# A nanobody against a ParE-like toxin domain

The target is a ParE-like toxin domain-containing protein from the PVC group.

Target sequence: MKSRTRPSFWRAYDSLDPRTREAARRAYRLFADDPDHPSLRFKKLGGYEHLWSVRISEQYRAVGERSGEIVVWIWIGTHNDFDKLFG

Starting nanobody, numbered sequentially along the chain: QLQLVESGGGLVQAGGSMRLSCAASGTIINYIFGWHRQAPGKQRELVAKIIFYSTYYDDSVKGRFTISRDNTKNTVYLQMNSLKVEDTAVYYCAAWILNPSKPAYWGQGTQVTVSS

Backbone model:
């Protein structure tokens, strides 16, 4: 599984506090090694053709567009903001 | 600021088809788009959205409507097939970036009327 990013992801990432940025980096490394790791909860979003999410931490999620074995990460933020943008 | 102009609405018979267009005043590659509609006396509701290339549809239109985008023409489309009287509404194009603190840009709307 290969990861890529859009500018929208980095704009959201840059607004995170340092602890959450570190959690995101840990999740990214884990995803690169094992996208099926249970802590990631990598899953397709209901209602969307190609959007998938991972758990960064208890309160934070990241969203990506999946095409085969490539995920383009488009956003990261709180679960509340996730519901506003993708719900 | 991004400006949006909808076109393609009008009168159509139930069971018919219609294609709406939303022309943007600038480059759209970093925006996501939605089509919303508002019937008389009702709240504006999301019909479809396209987040880059990933689509979402309200259950009431799934299988009948298709949202698409052409980044080279700075245009977003809504293809509407198997139209029903309850699809009658003003249809609005909206654009935004993935930032919940930023407001969406809206077009002026185009009327779609489906007669039985």
């Amino acid at each position: 599984m290969k990861s890529r990013t859009r500018p929208s992801f980095w704009r959201a990432y840059d607004s995170l506090d340092p602890r959450t940025r570190e959690a995101a980096r840990r999740a990214y490394r884990l995803f690169a090694d094992d996208p099926d790791h249970p802590s990631l909860r990598f899953k397709k979003l209901g209602g969307y053709e190609h959007l998938w999410s991972v758990r960064i931490s208890e309160q934070y999620r990241a969203v990506g567009e999946r095409s085969g074995e490539i995920v383009v990460w488009i956003w990261i933020g709180t679960h509340n903001d996730f519901d506003k943008l993708f719900g | 600021q991004l400006q949006l102009v909808e076109s393609g609405g009008g009168l159509v018979q139930a069971g018919g088809s219609m294609r709406l267009s939303c022309a943007a005043s600038g480059t759209i590659i970093n925006y996501i788009f939605g089509w919303h509609r508002q019937a008389p006396g009702k709240q504006r509701e999301l019909v479809a959205k396209i987040i880059f290339y990933s689509t979402y549809y309200d259950d009431s239109v799934k299988g009948r409507f298709t949202i698409s985008r052409d980044n080279t023409k700075n245009t977003v489309y809504l293809q509407m097939n198997s139209l029903k009287v309850e699809d009658t509404a003003v249809y609005y194009c909206a654009a935004w970036i993935l930032n919940p603190s930023k407001p969406a840009y809206w077009g002026q709307g185009t009327q779609v009327t489906v007669s039985s």

All structures and binding effects described here are computed predictions, not measurements.

## CDR3 and its neighboring loops

Q: Binder I29 in CDR1 has no lasting target contact, while P100 in CDR3 rests on target D81 and L85. Would I29->E + P100->R make a poorer binder?

A: Yes, a far poorer one is predicted, with no reliable bound position. A long, flexible arginine may be a bad substitute for compact proline against this helix, though either substitution could be responsible.

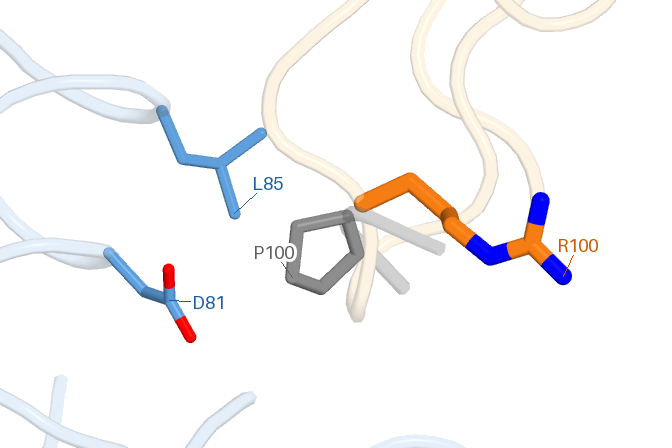
P100->R beside target D81 and L85, with the old side chain gray, the new one orange and target residues blue. In every panel, a dashed line is a polar contact in that particular model; the description keeps to bonds found in a majority of the models.

Q: Binder T55 in CDR2 grazes target G47, Y48 and E49, and L98 in CDR3 nestles against target I74, W75, L85 and F86. What's the verdict on T55->L + L98->Y?

A: Unfavorable: much weaker predicted binding. The complex cannot be modelled confidently, perhaps because tyrosine is too bulky for leucine's hydrophobic site.

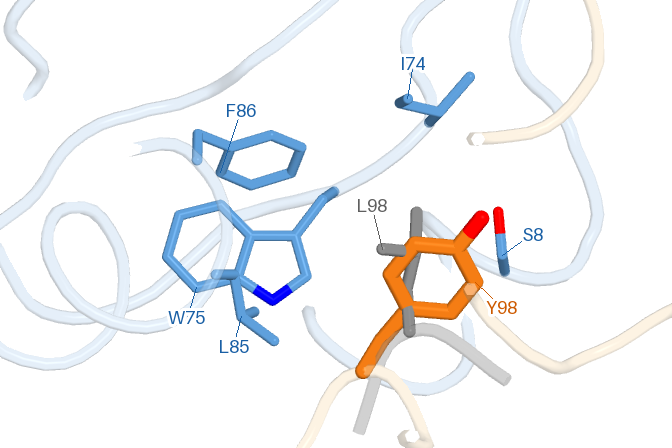
L98->Y beside target I74, W75, L85 and F86.

## CDR2 and the target's strands

Q: Binder I29 has no steady partner, and Y57 in CDR2 only brushes target G47. Is I29->Q + Y57->S worth making?

A: Not for binding; no real change is expected. Q29 stays free and S57 still brushes target G47, suggesting that both positions are peripheral. The starting design remains the running best.

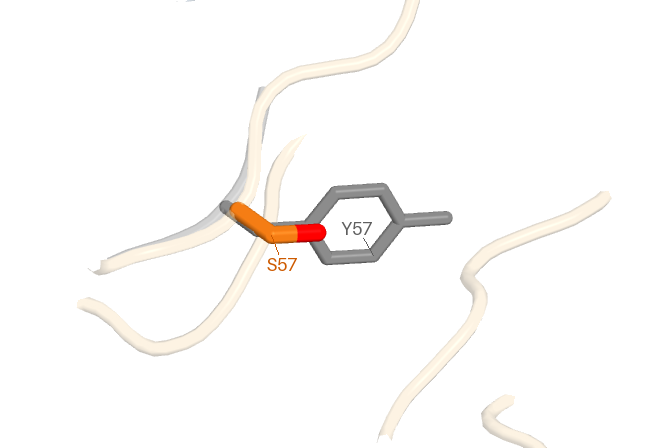
Y57->S, with no target residue near enough to draw.

Q: Binder S54 in CDR2 lies against target L51 and hydrogen-bonds to target E65, while I97 in CDR3 makes no lasting contact. Would S54->V + I97->D weaken binding?

A: Yes, a large loss is predicted, and the binder's placement becomes uncertain. Valine lacks serine's hydroxyl for bonding to target E65, and aspartate might separately disturb CDR3.

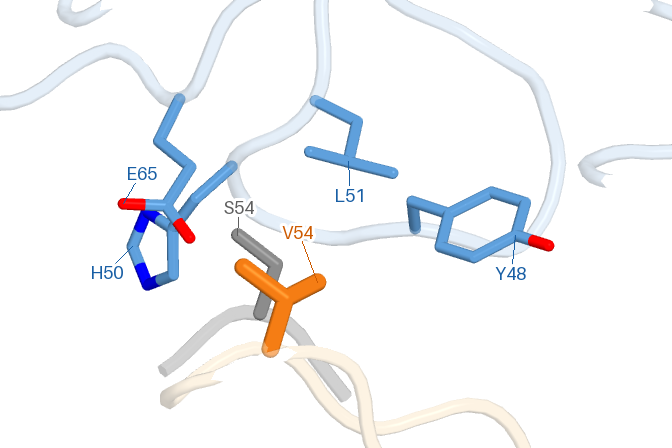
S54->V beside target Y48, H50, L51 and E65.

Q: In the binder's CDR2, F52 leans on target R6 and I74, and Y56 on target G47 and Y48. What's the verdict on F52->M + Y56->Q?

A: Unfavorable: binding is predicted to weaken. No dependable bound structure emerges, but removing both aromatic rings plausibly costs packing surface.

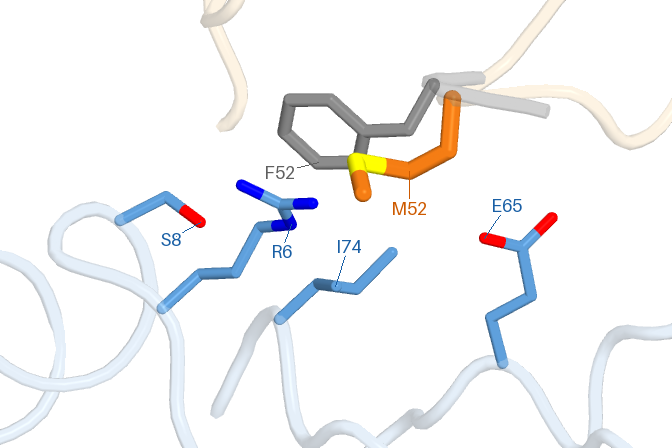
F52->M beside target R6, S8, E65 and I74.

Q: Binder F52 covers target R6 and I74, while Y53 skims target R6 and E65. Is F52->L + Y53->R worth trying?

A: Probably not; binding is predicted to fall. L52 touches target R6, E65 and I74, and the R53 backbone bonds to that E65, but binder L98 loses target L85. Leucine may be an imperfect replacement for a flat ring.

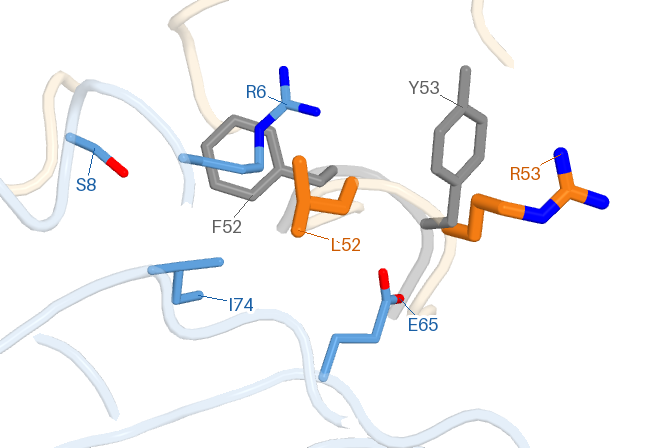
F52->L + Y53->R beside target R6, S8, E65 and I74.

Q: Binder F52 and L98 share target I74, with F52 also reaching target R6 and L98 reaching target W75, L85 and F86. Suppose F52->V + L98->M were present. Would the binder be poorer?

A: Yes, far poorer by prediction, with no trustworthy docking arrangement. Reshaping both side chains around target I74 probably spoils the hydrophobic fit.

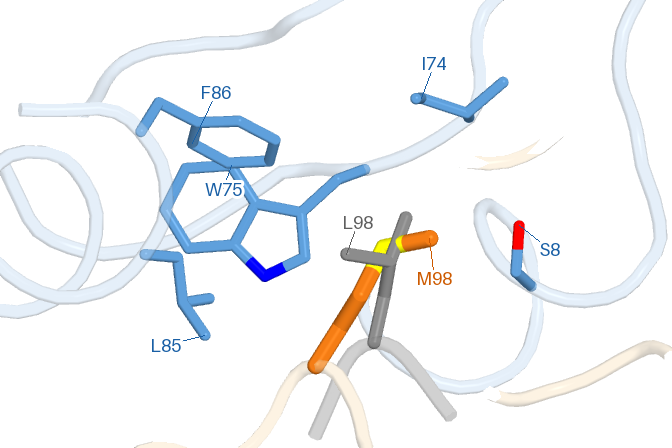
L98->M beside target I74, W75, L85 and F86.

## Around the target's Y48 loop

Q: Binder S54 touches target L51 and bonds to target E65, and T55 skims target G47 to E49. What's the verdict on S54->D + T55->R?

A: Unfavorable: weaker binding is expected. The mutant's contacts are uncertain, but aspartate would probably be repelled by the negative charge of target E65.

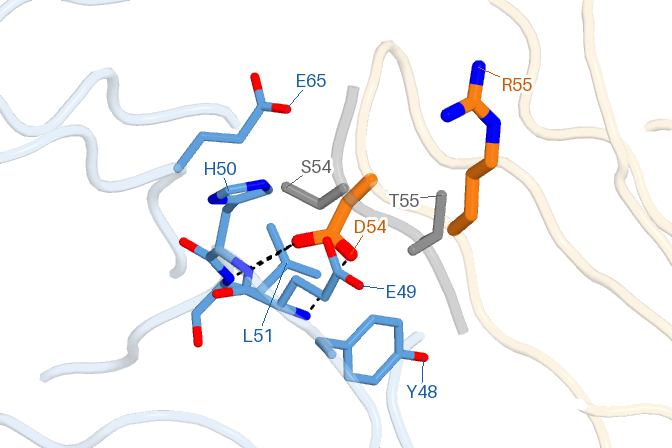
S54->D + T55->R beside target Y48, E49, L51 and E65.

Q: Binder Y56 lies on target G47 and Y48, while W96 in CDR3 has no steady target contact. Is Y56->K + W96->R worth it?

A: Probably, yes. A gain in binding is predicted, and this mutant becomes the running best. K56 keeps the loop contacts, and R96 reaches target L85, as does binder I32. Binder K49 trades its bond to target Y48 for one to the target G87 backbone, binder I51 moves from target Y48 to I74, and binder L98 loses target L85. Closer engagement of the target's C-terminal end may explain the gain, though neither substitution can be credited alone.

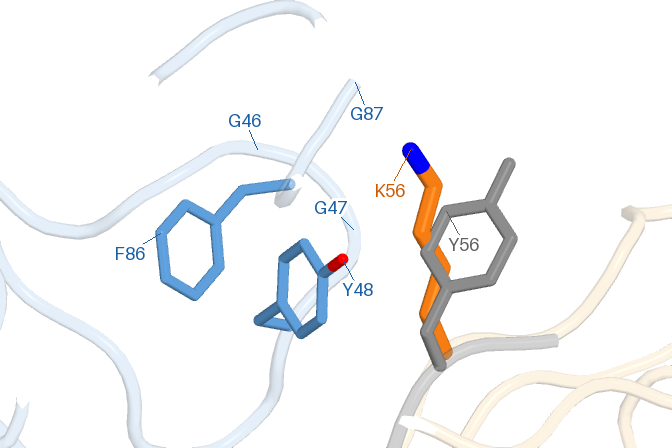
Y56->K beside target G47, Y48, F86 and G87.

Q: Binder T55 now shares a backbone hydrogen bond with target E49, and R96 rests on target L85. Would T55->Y + R96->E make a poorer binder?

A: Yes, a poorer one is predicted. Y55 only grazes the loop, E96 hardly reaches target L85, and binder K49 loses its bond to target G87. A negative charge may be unwelcome near the target's C-terminus, and the lost backbone bond may also matter.

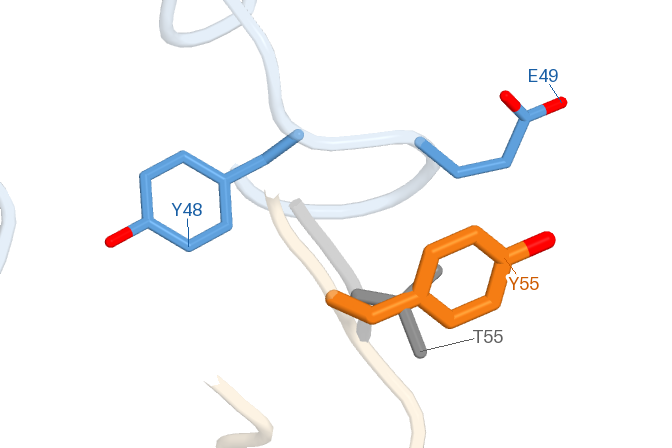
T55->Y beside target Y48 and E49.

## CDR1 and CDR2 near the target's N-terminus and strands

Q: Binder N30 in CDR1 hydrogen-bonds to target R11, and I51 in CDR2 touches target I74. What's the verdict on N30->D + I51->V?

A: Favorable: stronger predicted binding, and both substitutions join the running best. D30 forms a salt bridge with target R11, while V51 settles against target Y48, L51 and F86. Charge pairing and the smaller side chain's fit could each contribute.

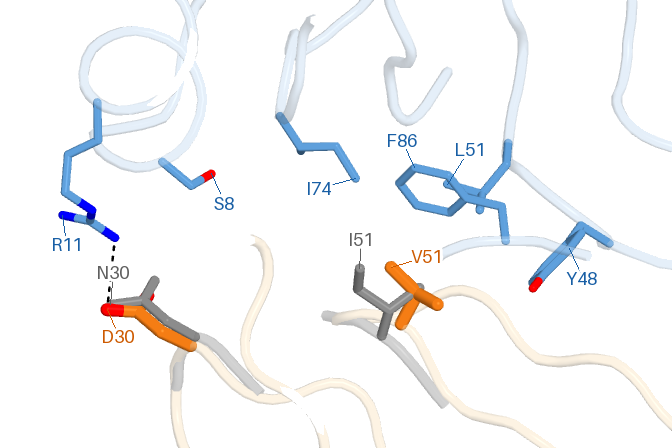
N30->D + I51->V beside target R11, Y48, L51, I74 and F86.

Q: Binder F52 sits on target R6 and I74, and K56 on target G47 and Y48. Is F52->Y + K56->I worthwhile?

A: Probably not; binding is predicted to drop. Both positions keep their partners, and Y52 adds a hydrogen bond to target S8, so the contacts do not explain the loss.

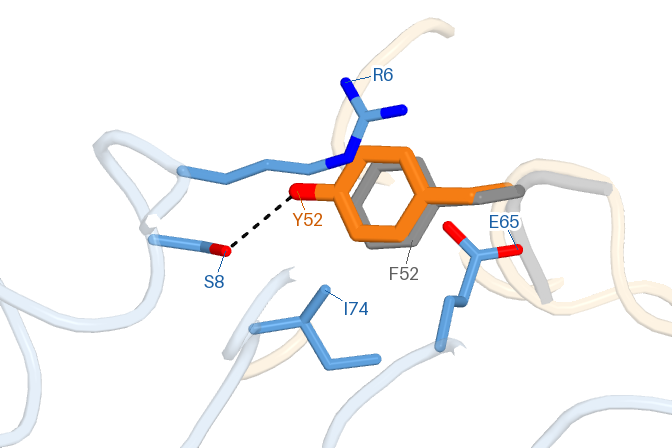
F52->Y beside target R6, S8, E65 and I74.

Q: Binder S54 touches target L51 and bonds to target E65 through both backbone and side chain, while K56 lies along target G47 and Y48. Would S54->N + K56->M weaken binding?

A: Yes, weaker binding is predicted. M56 keeps the loop contacts. N54 adds packing and a hydrogen bond with target H50, but the backbone bonds from binder positions 53 to 55 to target E65 and E49 disappear. The larger asparagine may push this stretch out of place.

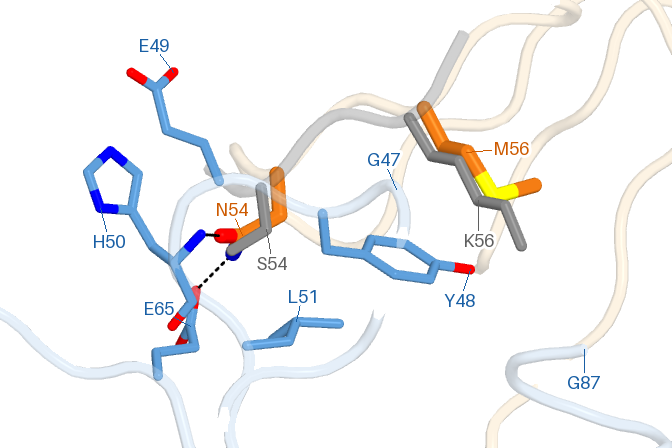
S54->N + K56->M beside target G47, Y48, H50, L51 and E65.

## The hydrophobic patch and the C-terminal helix

Q: Binder F52 meets target R6 and I74, and L98 now meets target I74 and F86. What's the verdict on F52->E + L98->F?

A: Unfavorable: weaker computed binding. E52 gains a salt bridge with target R6 but sits near target E65, whose like charge may cancel the benefit. F98 spreads over target S8, I74, W75 and F86, while binder T55 loses its backbone bond to target E49.

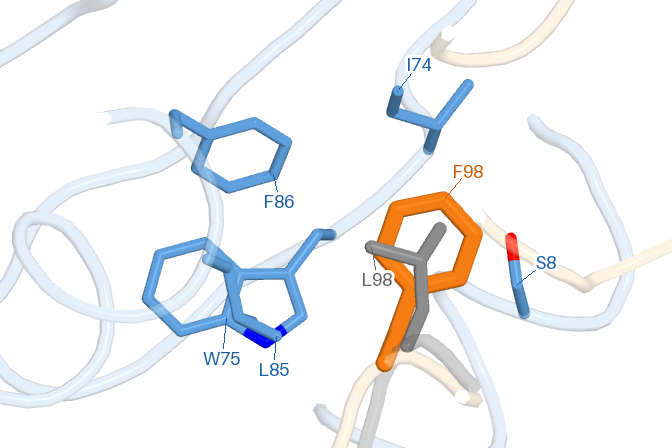
L98->F beside target S8, I74, W75 and F86.

Q: Binder I32 in CDR1 now only brushes target L85. Binder P100 rests on target D81 and L85, and its backbone bonds to target K84. Is I32->P + P100->S worth making?

A: Probably not; a steep fall in binding is predicted. P32 lies against target L85, but S100 has no lasting contact and binder L98 loses target I74. Adding one proline and removing another may reshape both loops.

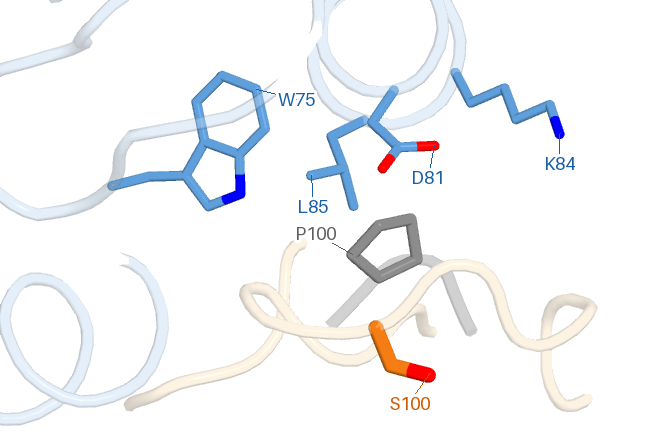
P100->S beside target W75, D81, K84 and L85.

Q: Binder K56 contacts target G47 and Y48, and L98 contacts target I74 and F86. Suppose K56->S + L98->T were present. Would the binder be poorer?

A: Yes, a much poorer one is expected. S56 retains only target Y48, and T98 makes a backbone bond to target W75 but loses leucine's packing. Both side chains are probably too short to cover these surfaces.

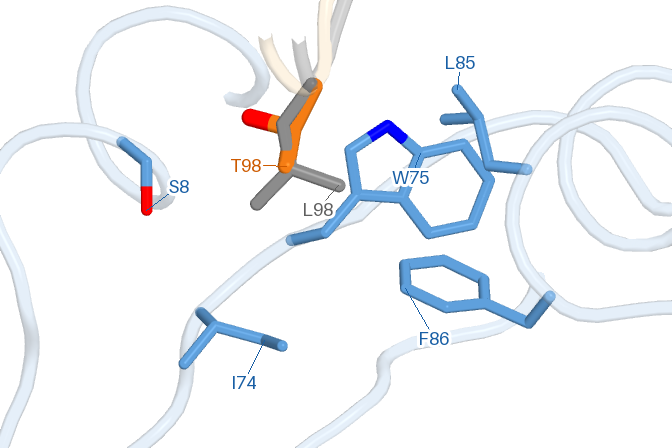
L98->T beside target I74, W75, L85 and F86.

Q: Binder I32 grazes target L85, and Y53 bonds to target E65 through its backbone. What's the verdict on I32->V + Y53->A?

A: Favorable: stronger binding is predicted, making this mutant the running best. V32 settles onto target L85, and A53 keeps the backbone bond, which needs no ring. Binder K49, L98 and N99 gain contacts with target K84, W75 and A12 respectively, while binder V51, T55 and L98 lose target L51, E49 and I74. The smaller side chains may let the binder sit closer to the helices.

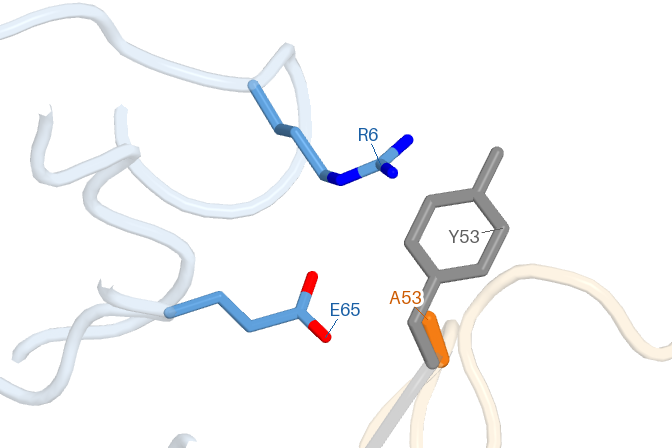
Y53->A beside target R6 and E65.

Q: Binder V32 touches target L85, and L98 fits against target W75, L85 and F86, with a backbone bond to that W75. Is V32->M + L98->I worth it?

A: Probably not; binding is predicted to fall sharply. M32 still reaches target L85, but I98 keeps only its packing with target W75. Binder K49 loses its bonds to target K84 and G87, and binder V51 leaves target F86. Extra length at 32 or altered branching at 98 may displace the helix contacts.

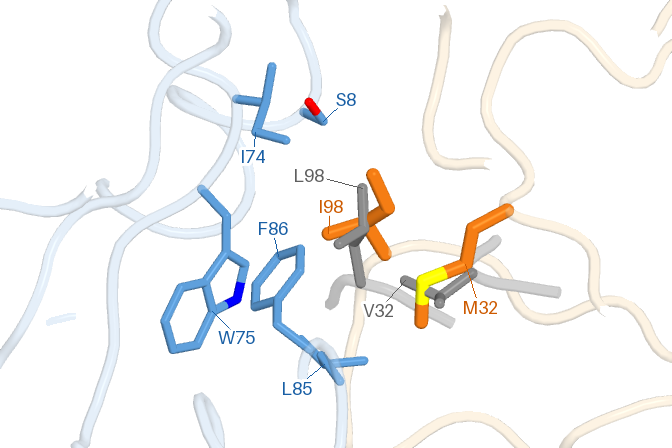
V32->M + L98->I beside target I74, W75, L85 and F86.

Q: Binder V32 rests on target L85, and K56 on target G47 and Y48. Would V32->D + K56->M make a poorer binder?

A: Yes, a far poorer one is predicted. M56 holds the loop, but D32 has no steady contact, and binder K49 and V51 lose the same partners as in the previous mutant. A charged aspartate probably suits hydrophobic target L85 badly.

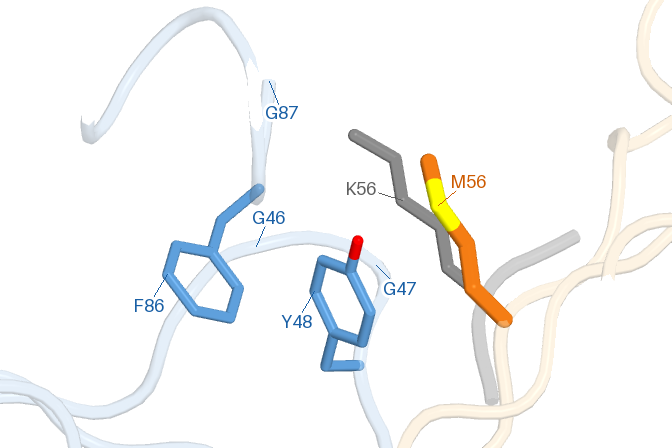
K56->M beside target G47, Y48, F86 and G87.

## The whole interface

The best design carries N30->D + I32->V + I51->V + Y53->A + Y56->K + W96->R. It is predicted to bind far better than the start, with a confidently modelled interface.

Final sequence: QLQLVESGGGLVQAGGSMRLSCAASGTIIDYVFGWHRQAPGKQRELVAKIVFASTKYDDSVKGRFTISRDNTKNTVYLQMNSLKVEDTAVYYCAARILNPSKPAYWGQGTQVTVSS

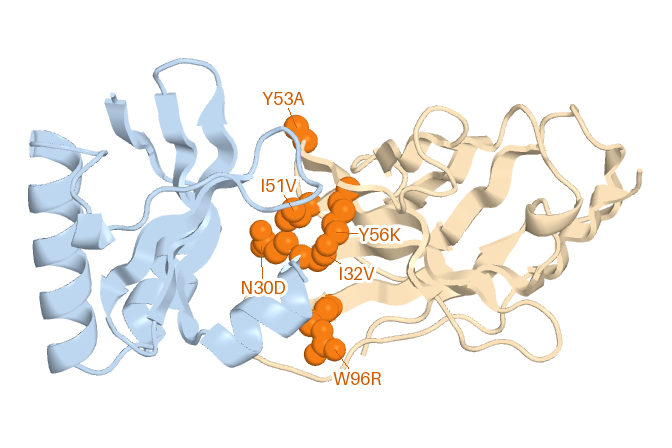
The final complex, with the target pale blue, the binder pale orange and side chains that differ from the start as orange spheres.

Every mutant pairs two substitutions, so preferences at single positions are inferences. The predictions favor a closely fitted hydrophobic center: binder L98 against target W75, L85 and F86, binder F52 against target R6 and I74, and valines at binder positions 32 and 51 against target L85 and F86.

Around that center they favor binder D30 paired with target R11, and small residues at binder 53 and 54 bonding to target E65. Long, positive side chains appear to suit the rest, with binder K49 bonding to the target's C-terminal backbone, K56 along target G47 and Y48, and R96 against target K84 and L85.

The predictions argue against replacing binder F52, S54, T55, L98 or P100, since every mutant that does so fares worse, even with a similar residue. They also disfavor negative charge at binder 52 or 54, near target E65, and at binder 32 or 96, near target L85.